# Reading a Nanobody's Interface with a Bacterial FMN-Binding Domain

A lone phenylalanine is the only aromatic residue at this site on a bacterial FMN-binding domain-containing protein. It sits in a loop, among strands and helices that the nanobody reaches with CDR2 and CDR3. All structures and binding effects here are computed, not measured.

Target: MSRPLPSPWLAVPLLVTPLAAQATQYLSIEQAQRLLFPTGTGYAAEAVELTAEQVRAIEQASDTRVVNRKPKVWRAMAGDTLLGHLFVDQVYGKHEFITYALAVTADGQVAGVEILDYRETHGDQVRQPRWRAQFLGKDASDAVKLGRDIQNISGATLSCRHLTDGVRRLLATHRALLGAAP

Starting nanobody, the first lead: QVQLVESGGGLVQAGGSLRLSCAASRRISDFIIMAWFRQAPGKEREFVAKIITLNGGITYGDSVKGRFTISRDNAEYLVYLQMDSLKPEDTAVYYCAAAEYYYASGRAELYDYWGQGTQVTVSS

Co-folded model of the target and the binder:
């Protein structure tokens, strides 16, 4: 009797993209969704385009520039329960962009920050869990400024500043679009 | 197996103070969020205060901000709620709760562990 061809262990070459396709990437968007909202059962992309008024409100509230009027946003759900929203954004490091995800709770607080892609040779200390933990619980009314409520990392100042500005901008974006109750 | 046990409730006159305690069967740092909620008769459970265990970040509900203080002990098995300037509107059953995920935030339906509650009654 020949053995069944599809042993579970043989039928999965999985494959894998051995992640060699991710050699310059720490996390995919899908991995960030599961990491930041692990009880989620669905992650729906939101088609969002900021109006000129929303752009002005975000820029005034965050003291940053809005370059992209179509932010990447996913709604995270557990069944019919809204868990929050995941934003994916890029900021400039010294020579390369940094891609990061921000999880925001339904009531407008940071639930997590993850670095998805960091291609620079310096400043990657912003990946440290303790540095990123400083953002937990921040909302659009907090300063979210390097040197005030967010401590710098020596040797990583540009990355720390630009990520901190990005988080502040996205909190203002969440408030403008997705309606955390005042 | 997680157990949370509240104590310190009772009857107090308006303007008075009480301190609630929540004894946890594990270290507070084993949870992501420790929180207090309250429920008055006929009302939904209301967020009172939380502390994020990793960074010590504290949030208060608007109705108690400036009057209540959440804290934890050095041994990390107790969470406190100091309640000052109490009003009749603070009359409720107070619950200690813990969450395993940051997105629980101030939303009672997303908390994983609950105490049985302690009654606080504020007379006018």
């Amino acid at each position: 009797m020949s053995r069944p061809l599809p042993s579970p262990w043989l039928a999965v070459p999985l494959l894998v993209t051995p992640l060699a396709a991710q050699a310059t990437q720490y996390l995919s968007i899908e991995q960030a969704q599961r990491l930041l909202f692990p009880t989620g059962t669905g992650y729906a992309a939101e088609a969002v385009e900021l109006t000129a008024e929303q752009v002005r409100a975000i820029e005034q509230a965050s003291d940053t520039r809005v370059v992209n009027r179509k932010p990447k946003v996913w709604r995270a759900m557990a069944g019919d329960t809204l868990l929050g929203h995941l934003f994916v954004d890029q900021v400039y490091g010294k020579h390369e962009f940094i891609t990061y995800a921000l999880a925001v709770t339904a009531d407008g607080q940071v639930a997590g920050v993850e670095i998805l892609d960091y291609r620079e040779t310096h400043g990657d200390q912003v990946r440290q869990p303790r540095w990123r933990a400083q953002f937990l619980g921040k909302d659009a009314s907090d300063a979210v400024k390097l040197g005030r409520d967010i401590q710098n990392i020596s040797g990583a100042t540009l990355s720390c500043r630009h990520l901190t500005d990005g988080v502040r901008r996205l909190l203002a974006t969440h408030r403008a679009l997705l309606g955390a109750a005042p | 197996q997680v157990q949370l046990v509240e104590s310190g409730g009772g009857l107090v006159q308006a303007g008075g103070s009480l301190r609630l305690s929540c004894a946890a069967s594990r270290r507070i740092s084993d949870f992501i969020i420790m929180a207090w909620f309250r429920q008055a008769p006929g009302k939904e459970r209301e967020f009172v205060a939380k502390i994020i265990t990793l960074n010590g970040g504290i949030t208060y509900g608007d109705s108690v901000k400036g009057r209540f203080t959440i804290s934890r002990d050095n041994a990390e098995y107790l969470v406190y709620l100091q309640m000052d300037s109490l009003k009749p509107e603070d009359t409720a059953v107070y619950y200690c709760a813990a969450a395993e995920y940051y997105y629980a935030s101030g939303r009672a339906e997303l908390y994983d562990y609950w105490g049985q509650g302690t009654q606080v009654t504020v007379s006018s």

Numbering runs sequentially along each chain, not by an antibody scheme. All substitutions are in the nanobody.

## 1. Ile58Thr

Problem: CDR2's Ile58 has no steady target contact. True or false: Ile58Thr strengthens predicted binding.

Solution: False; predicted binding weakens. Threonine makes no steady contact either, so the interface leaves the loss unexplained.

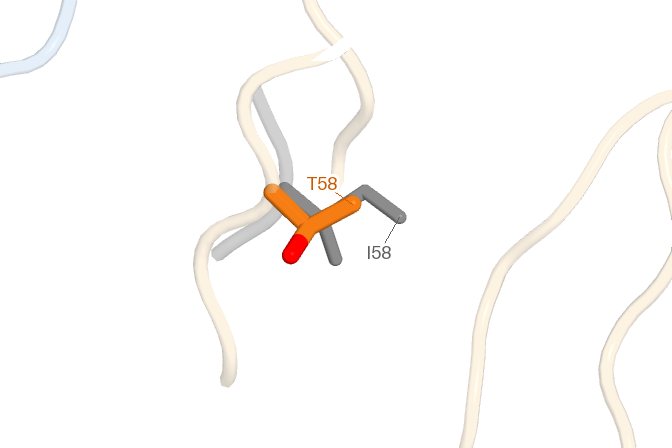
Ile58Thr, with no target residue near enough to draw; close-ups show old side chains in gray, new ones in orange and target residues in blue. Dashes in these pictures mark polar contacts in a single prediction; the text goes by what most predictions agree on, which may be fewer bonds.

## 2. Gly57Leu/Glu100Arg/Gly106Lys

Problem: Gly57 (CDR2) and Glu100 (CDR3) lack steady contacts, while the backbone of Gly106 (CDR3) hydrogen-bonds to target Asp107. With Gly57Leu/Glu100Arg/Gly106Lys, is modelled binding tightened or loosened?

Solution: Tightened, by the look of the model, and this becomes the current lead. Leu57 rests on target Gly137, Lys106 trades the backbone bond for packing against target Asp107, and Arg100 finds no steady partner. Added surface and complementary charge may help, but no single substitution can be credited.

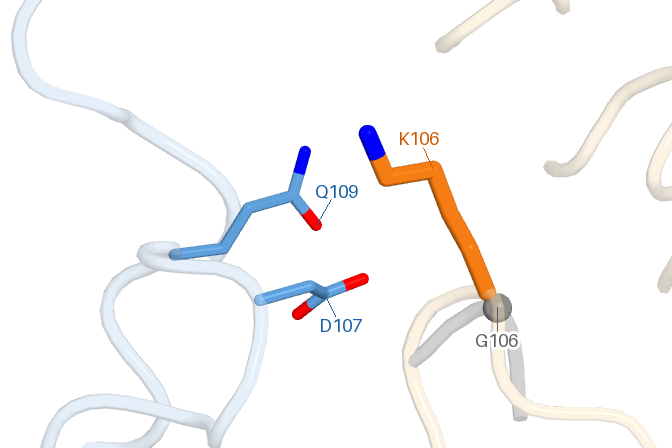
Gly106Lys beside target Asp107 and Gln109.

## 3. Lys106Tyr

Problem: Lys106 lies against target Asp107. Is Lys106Tyr predicted to improve on the current lead?

Solution: No, a step backward. Tyrosine keeps that contact, also touches and hydrogen-bonds to target Gln109, and the nanobody's Arg107 now meets target Asp107. A positive charge near the aspartate may be worth more than these additions.

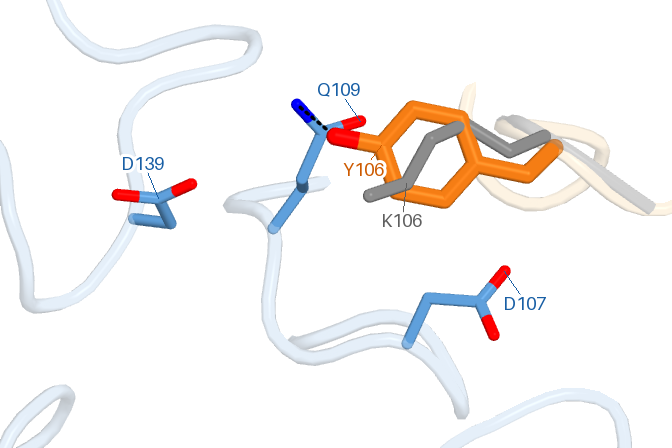
Lys106Tyr with target Asp107, Gln109 and Asp139.

## 4. Lys50Val/Leu57Arg/Tyr103Lys

Problem: In CDR2, Lys50 hydrogen-bonds to target Gln109 and Leu57 touches target Gly137. CDR3's Tyr103 nestles against target Phe37, Pro38 and Leu83 and hydrogen-bonds to target Thr39. True or false: Lys50Val/Leu57Arg/Tyr103Lys strengthens predicted binding.

Solution: False; it becomes far weaker in the model. Val50 loses contact, Lys103 only grazes the target, and Tyr101 and Ser105 shed contacts too. Arg57 bonds to target Gly137's backbone and forms a salt bridge with target Asp142, but approaches the like-charged target Lys138. The losses probably outweigh the gains.

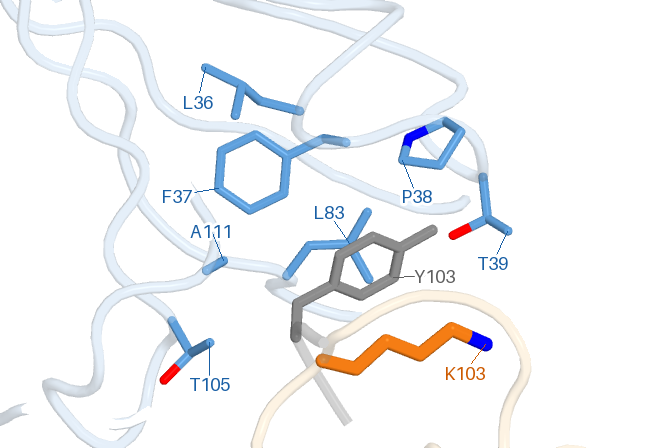
Tyr103Lys among target Phe37, Pro38, Thr39 and Leu83.

## 5. Ser105Arg

Problem: CDR3's Ser105 sits against target Thr105 and hydrogen-bonds to target Asp107 and Gln109. Does Ser105Arg tighten or loosen modelled binding?

Solution: The model has it loosening greatly, with no reliable placement of the nanobody. Arginine is probably too long for a spot where a small hydroxyl reaches two partners.

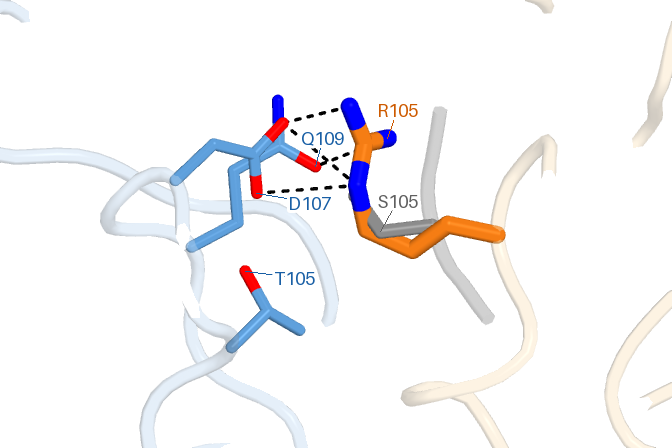
Ser105Arg with target Thr105, Asp107 and Gln109.

## 6. Tyr103Arg

Problem: Tyr103 covers the target's Phe37, Pro38 and Leu83 and bonds to its Thr39. Would Tyr103Arg be expected to beat the current lead?

Solution: No, it is a large step backward, and the pose becomes uncertain. A flexible, charged side chain likely suits this mostly nonpolar patch poorly.

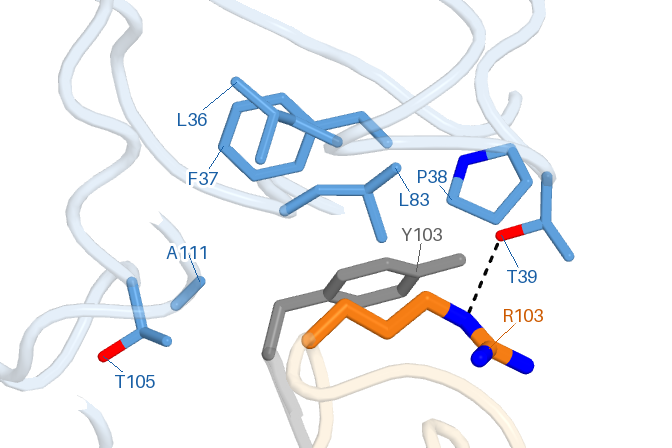
Tyr103Arg among target Phe37, Pro38, Thr39 and Leu83.

## 7. Thr59Arg

Problem: CDR2's Thr59, initially hydrogen-bonded to target Gln109, only brushes it in the current lead. True or false: Thr59Arg strengthens predicted binding.

Solution: False; predicted binding is essentially unchanged, and the lead stays. Arginine forms a salt bridge with target Asp142, but water may compete too well at this edge of the site for it to pay.

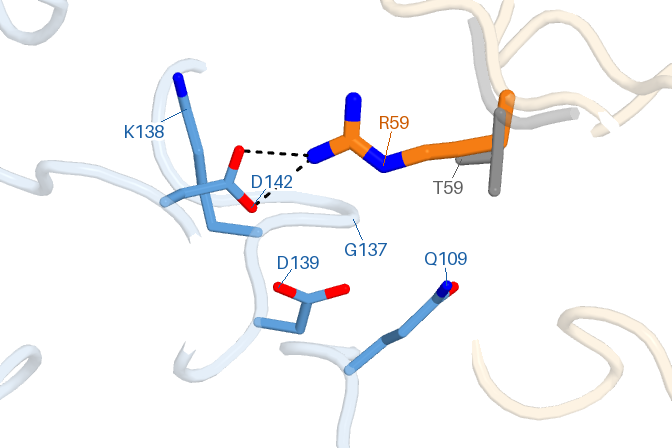
Thr59Arg with target Gln109, Lys138, Asp139 and Asp142.

## 8. Tyr103Phe

Problem: Besides packing its ring, Tyr103 hydrogen-bonds to both backbone and side chain of target Thr39. With Tyr103Phe, is computed binding tighter or looser?

Solution: Much looser, as computed, with no trustworthy pose. Only the hydroxyl is gone, which suggests that its hydrogen bonds matter and a ring alone is insufficient.

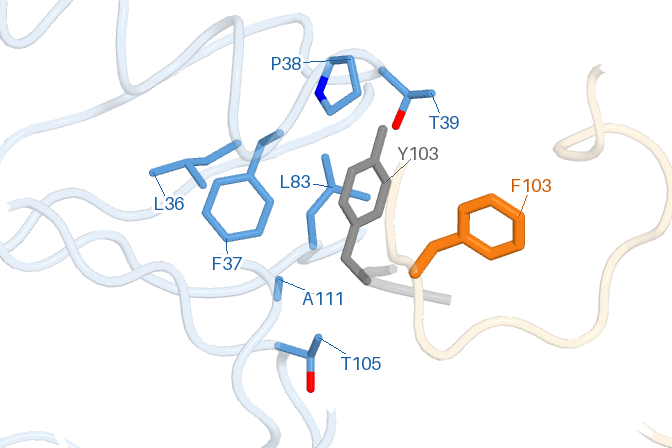
Tyr103Phe among target Phe37, Pro38, Thr39 and Leu83.

## 9. Met34Ile

Problem: CDR1's Met34 makes no lasting target contact. Is Met34Ile predicted to be an improvement?

Solution: Yes, and it becomes the current lead. Isoleucine also stays clear of the target, so contacts offer no explanation. This position usually faces the nanobody's core, where a branched side chain might steady the loops.

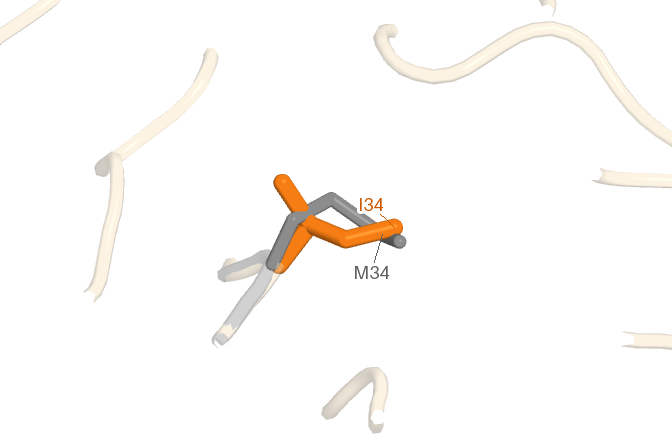
Met34Ile, with no target residue near enough to draw.

## 10. Asn55Leu/Tyr101Phe/Tyr103Leu

Problem: CDR2's Asn55 hydrogen-bonds to the backbone of target Ala133 and Leu136. CDR3's Tyr101 lies on target Pro38 and Thr39, and Tyr103 bonds to the latter. True or false: Asn55Leu/Tyr101Phe/Tyr103Leu strengthens predicted binding.

Solution: False; predicted binding falls sharply and no clear pose emerges. All three side chains lose their polar groups, though removing Tyr103's hydroxyl could alone account for the result.

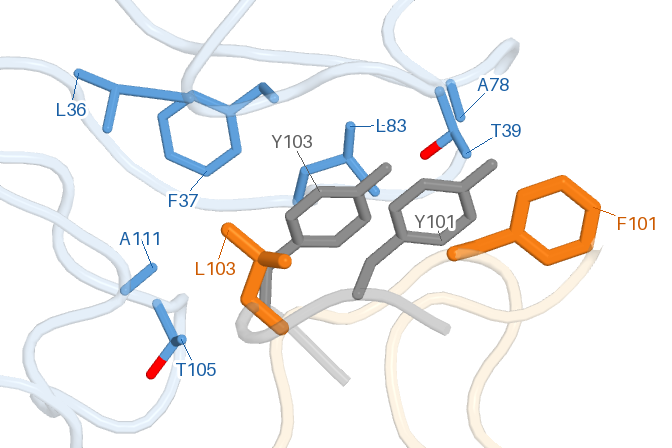
Tyr103Leu and Tyr101Phe near target Phe37, Thr39 and Leu83.

## 11. Asp30Ser

Problem: CDR1's Asp30 has no steady partner on the target. Does Asp30Ser tighten or loosen modelled binding?

Solution: Seemingly neither, so the lead is kept. Serine finds no partner either, and the charge here probably matters little.

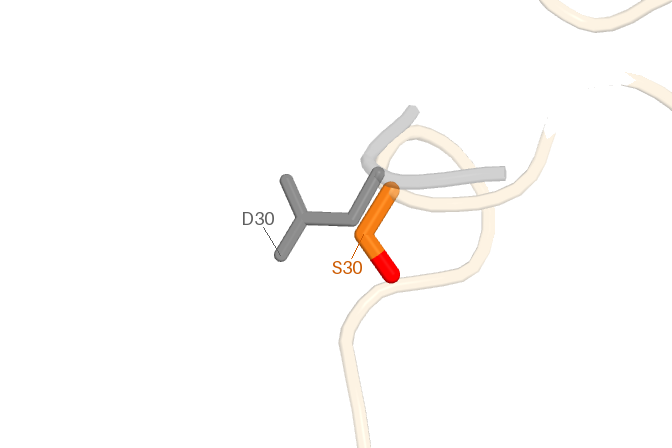
Asp30Ser, with no target residue near enough to draw.

## 12. Lys50Leu/Ser105Thr/Arg107Leu

Problem: Lys50 and Ser105 both bond to target Gln109, and Ser105 also to target Asp107. CDR3's Arg107 bonds to target Leu82's backbone and touches target Ala106. Is Lys50Leu/Ser105Thr/Arg107Leu predicted to surpass the current lead?

Solution: No, it falls far behind, without a dependable pose. Leucine side chains cannot hydrogen-bond, and threonine's extra methyl may crowd its neighbours; their shares of the loss are unknown.

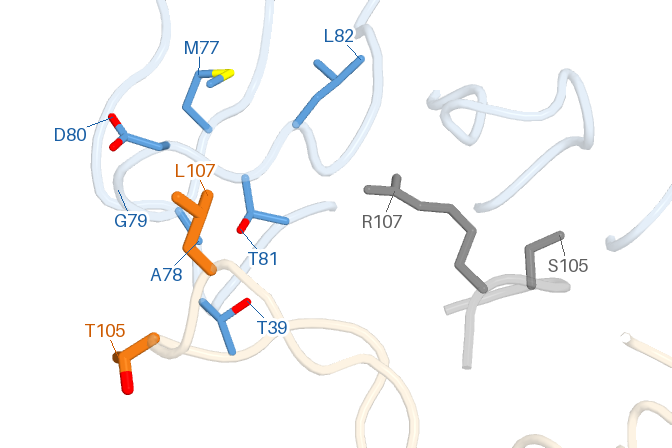
Arg107Leu and Ser105Thr, overlaid on the earlier design's pose, near target Asp80, Thr81 and Leu82.

## 13. Tyr101Asp/Tyr102Pro/Tyr103Arg

Problem: These CDR3 tyrosines together cover target Phe37, Pro38, Thr39, Leu83, Ala111 and Leu136. True or false: Tyr101Asp/Tyr102Pro/Tyr103Arg strengthens predicted binding.

Solution: False; modelled binding is far weaker and the docking is unresolved. Three rings vanish and proline may distort the loop, but Tyr103Arg is already very costly alone.

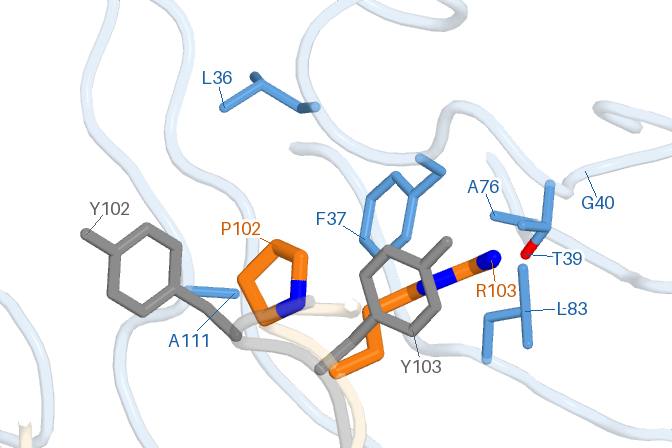
Tyr103Arg and Tyr102Pro, overlaid on the earlier design's pose, near target Phe37, Thr39, Leu83 and Ala111.

## 14. Tyr102Asp

Problem: Tyr102 leans on target Ala111 and Leu136. With Tyr102Asp, is predicted binding tightened or loosened?

Solution: Greatly loosened, the prediction says, and the nanobody has no convincing placement. A short, charged side chain is probably a poor cover for two nonpolar residues.

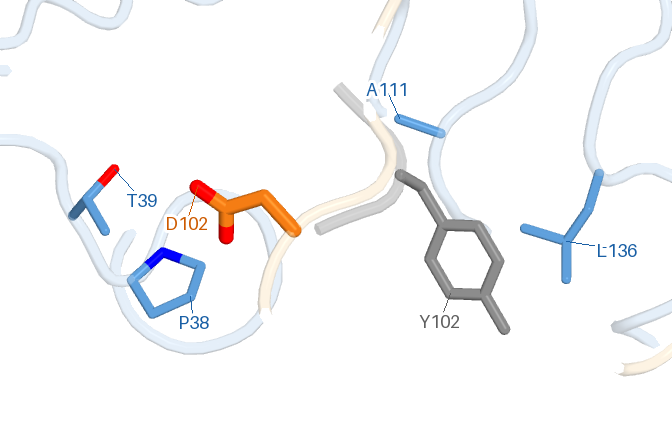
Tyr102Asp, overlaid on the earlier design's pose, with target Pro38, Thr39, Ala111 and Leu136.

## 15. Ile32Ala

Problem: CDR1's Ile32 holds no steady contact with the target. Is Ile32Ala expected to improve on the current lead?

Solution: Yes, and it takes over as the current lead. Alanine makes no steady contact itself, but CDR2's Leu54 now reaches target Leu136. Less bulk may let CDR2 settle closer.

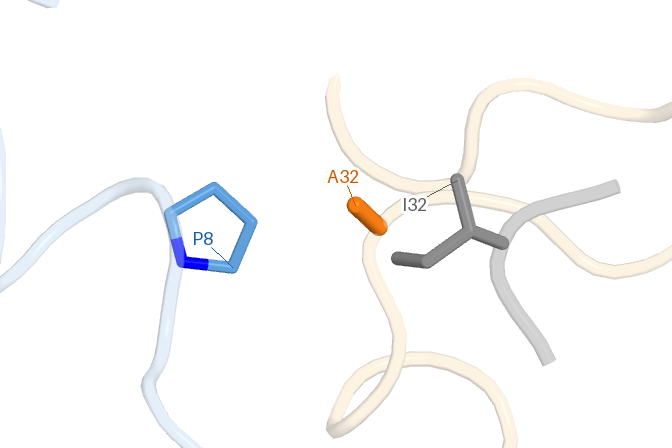
Ile32Ala with target Pro8.

## 16. Asn55Ser/Leu57Phe/Arg107Asp

Problem: Asn55 bonds to the target backbone at Ala133 and Leu136, and Arg107 does so at Leu82; Leu57 rests on target Gly137. True or false: Asn55Ser/Leu57Phe/Arg107Asp strengthens predicted binding.

Solution: False; predicted binding is much weaker, with no settled pose. Serine may be too short, phenylalanine too bulky, or aspartate repelled by the target's own Asp107; these possibilities cannot be separated.

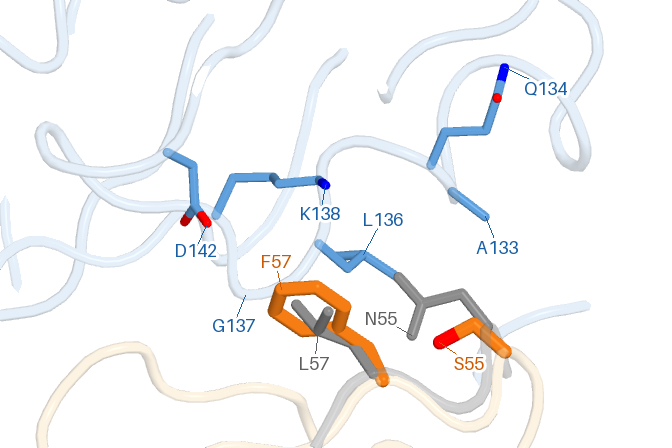
Asn55Ser and Leu57Phe, overlaid on the earlier design's pose, near target Ala133, Leu136 and Gly137.

## 17. Leu54Asp/Tyr103Asp/Ser105Gln

Problem: Leu54 touches target Ala133 and Leu136, Tyr103 spans target Leu36 through Thr39 plus Leu83, and Ser105 bonds to target Asp107 and Gln109. Does Leu54Asp/Tyr103Asp/Ser105Gln tighten or loosen computed binding?

Solution: It loosens considerably in the model. On the target, Asp54 retains only Ala133 and Asp103 only Phe37, while Gln105 shifts to Gln109 and the Val110 backbone. Lys50 loses its hydrogen bond, and Lys106 and Arg107 change packing partners. Acids on nonpolar surfaces and a displaced polar network probably both contribute.

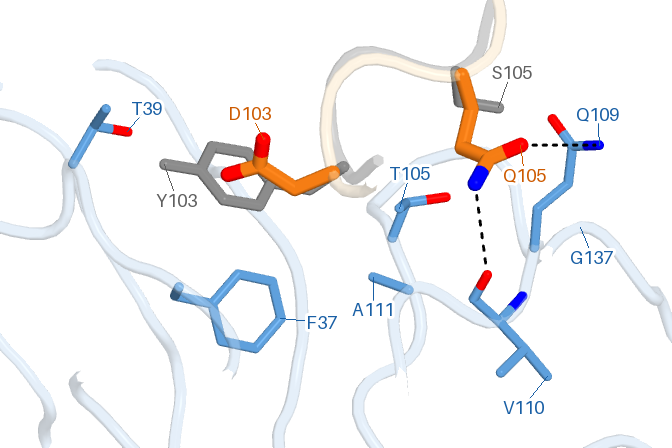
Tyr103Asp and Ser105Gln with target Phe37, Thr39, Gln109 and Val110.

## 18. Ile52Trp

Problem: CDR2's Ile52 sits on target Leu136. Is Ile52Trp predicted to better the current lead?

Solution: No, a step backward. Tryptophan leaves Leu136 for target Gln109 and Gly137; Thr59 regains its bond to target Gln109, while Arg107 slips off target Ala106. The large ring seems to sacrifice a good nonpolar fit.

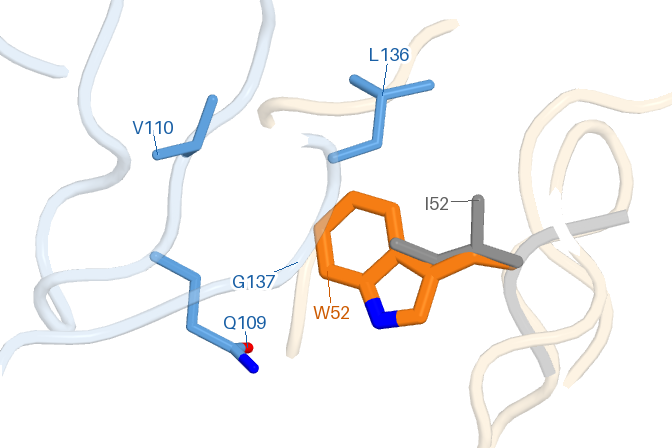
Ile52Trp with target Gln109, Leu136 and Gly137.

## What the target wants

The best design is mutant 15, carrying Ile32Ala/Met34Ile/Gly57Leu/Glu100Arg/Gly106Lys. It is predicted to bind far better than the start, with a confidently modelled interface.

Final nanobody: QVQLVESGGGLVQAGGSLRLSCAASRRISDFAIIAWFRQAPGKEREFVAKIITLNGLITYGDSVKGRFTISRDNAEYLVYLQMDSLKPEDTAVYYCAAARYYYASKRAELYDYWGQGTQVTVSS

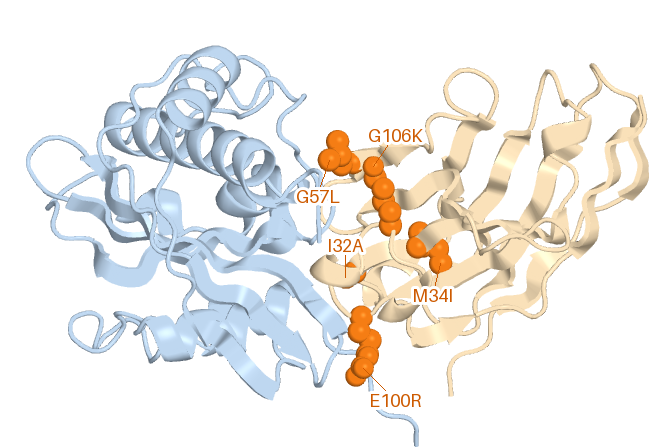
The final complex, with the target pale blue, the nanobody pale orange and side chains that differ from the start as orange spheres.

The predictions favor a CDR3 with Tyr103, hydroxyl included, at the target's Phe37 loop, Tyr102 over target Ala111 and Leu136, and a small Ser105 bonding to target Asp107 and Gln109. Beside that aspartate, they prefer Lys106 to tyrosine. In CDR2 they prefer Ile52 to tryptophan and Ile58 to threonine, and in CDR1 they favor Ala32 and Ile34, neither in steady contact with the target.

The best model also keeps hydrogen bonds from Lys50, Asn55 and Arg107 and packing from Leu54, Leu57, Tyr101 and Leu110, though none is tested alone. The predictions argue against charges on the nonpolar patches, bulk at nanobody positions 52 and 105, and giving up existing contacts merely to add new ones.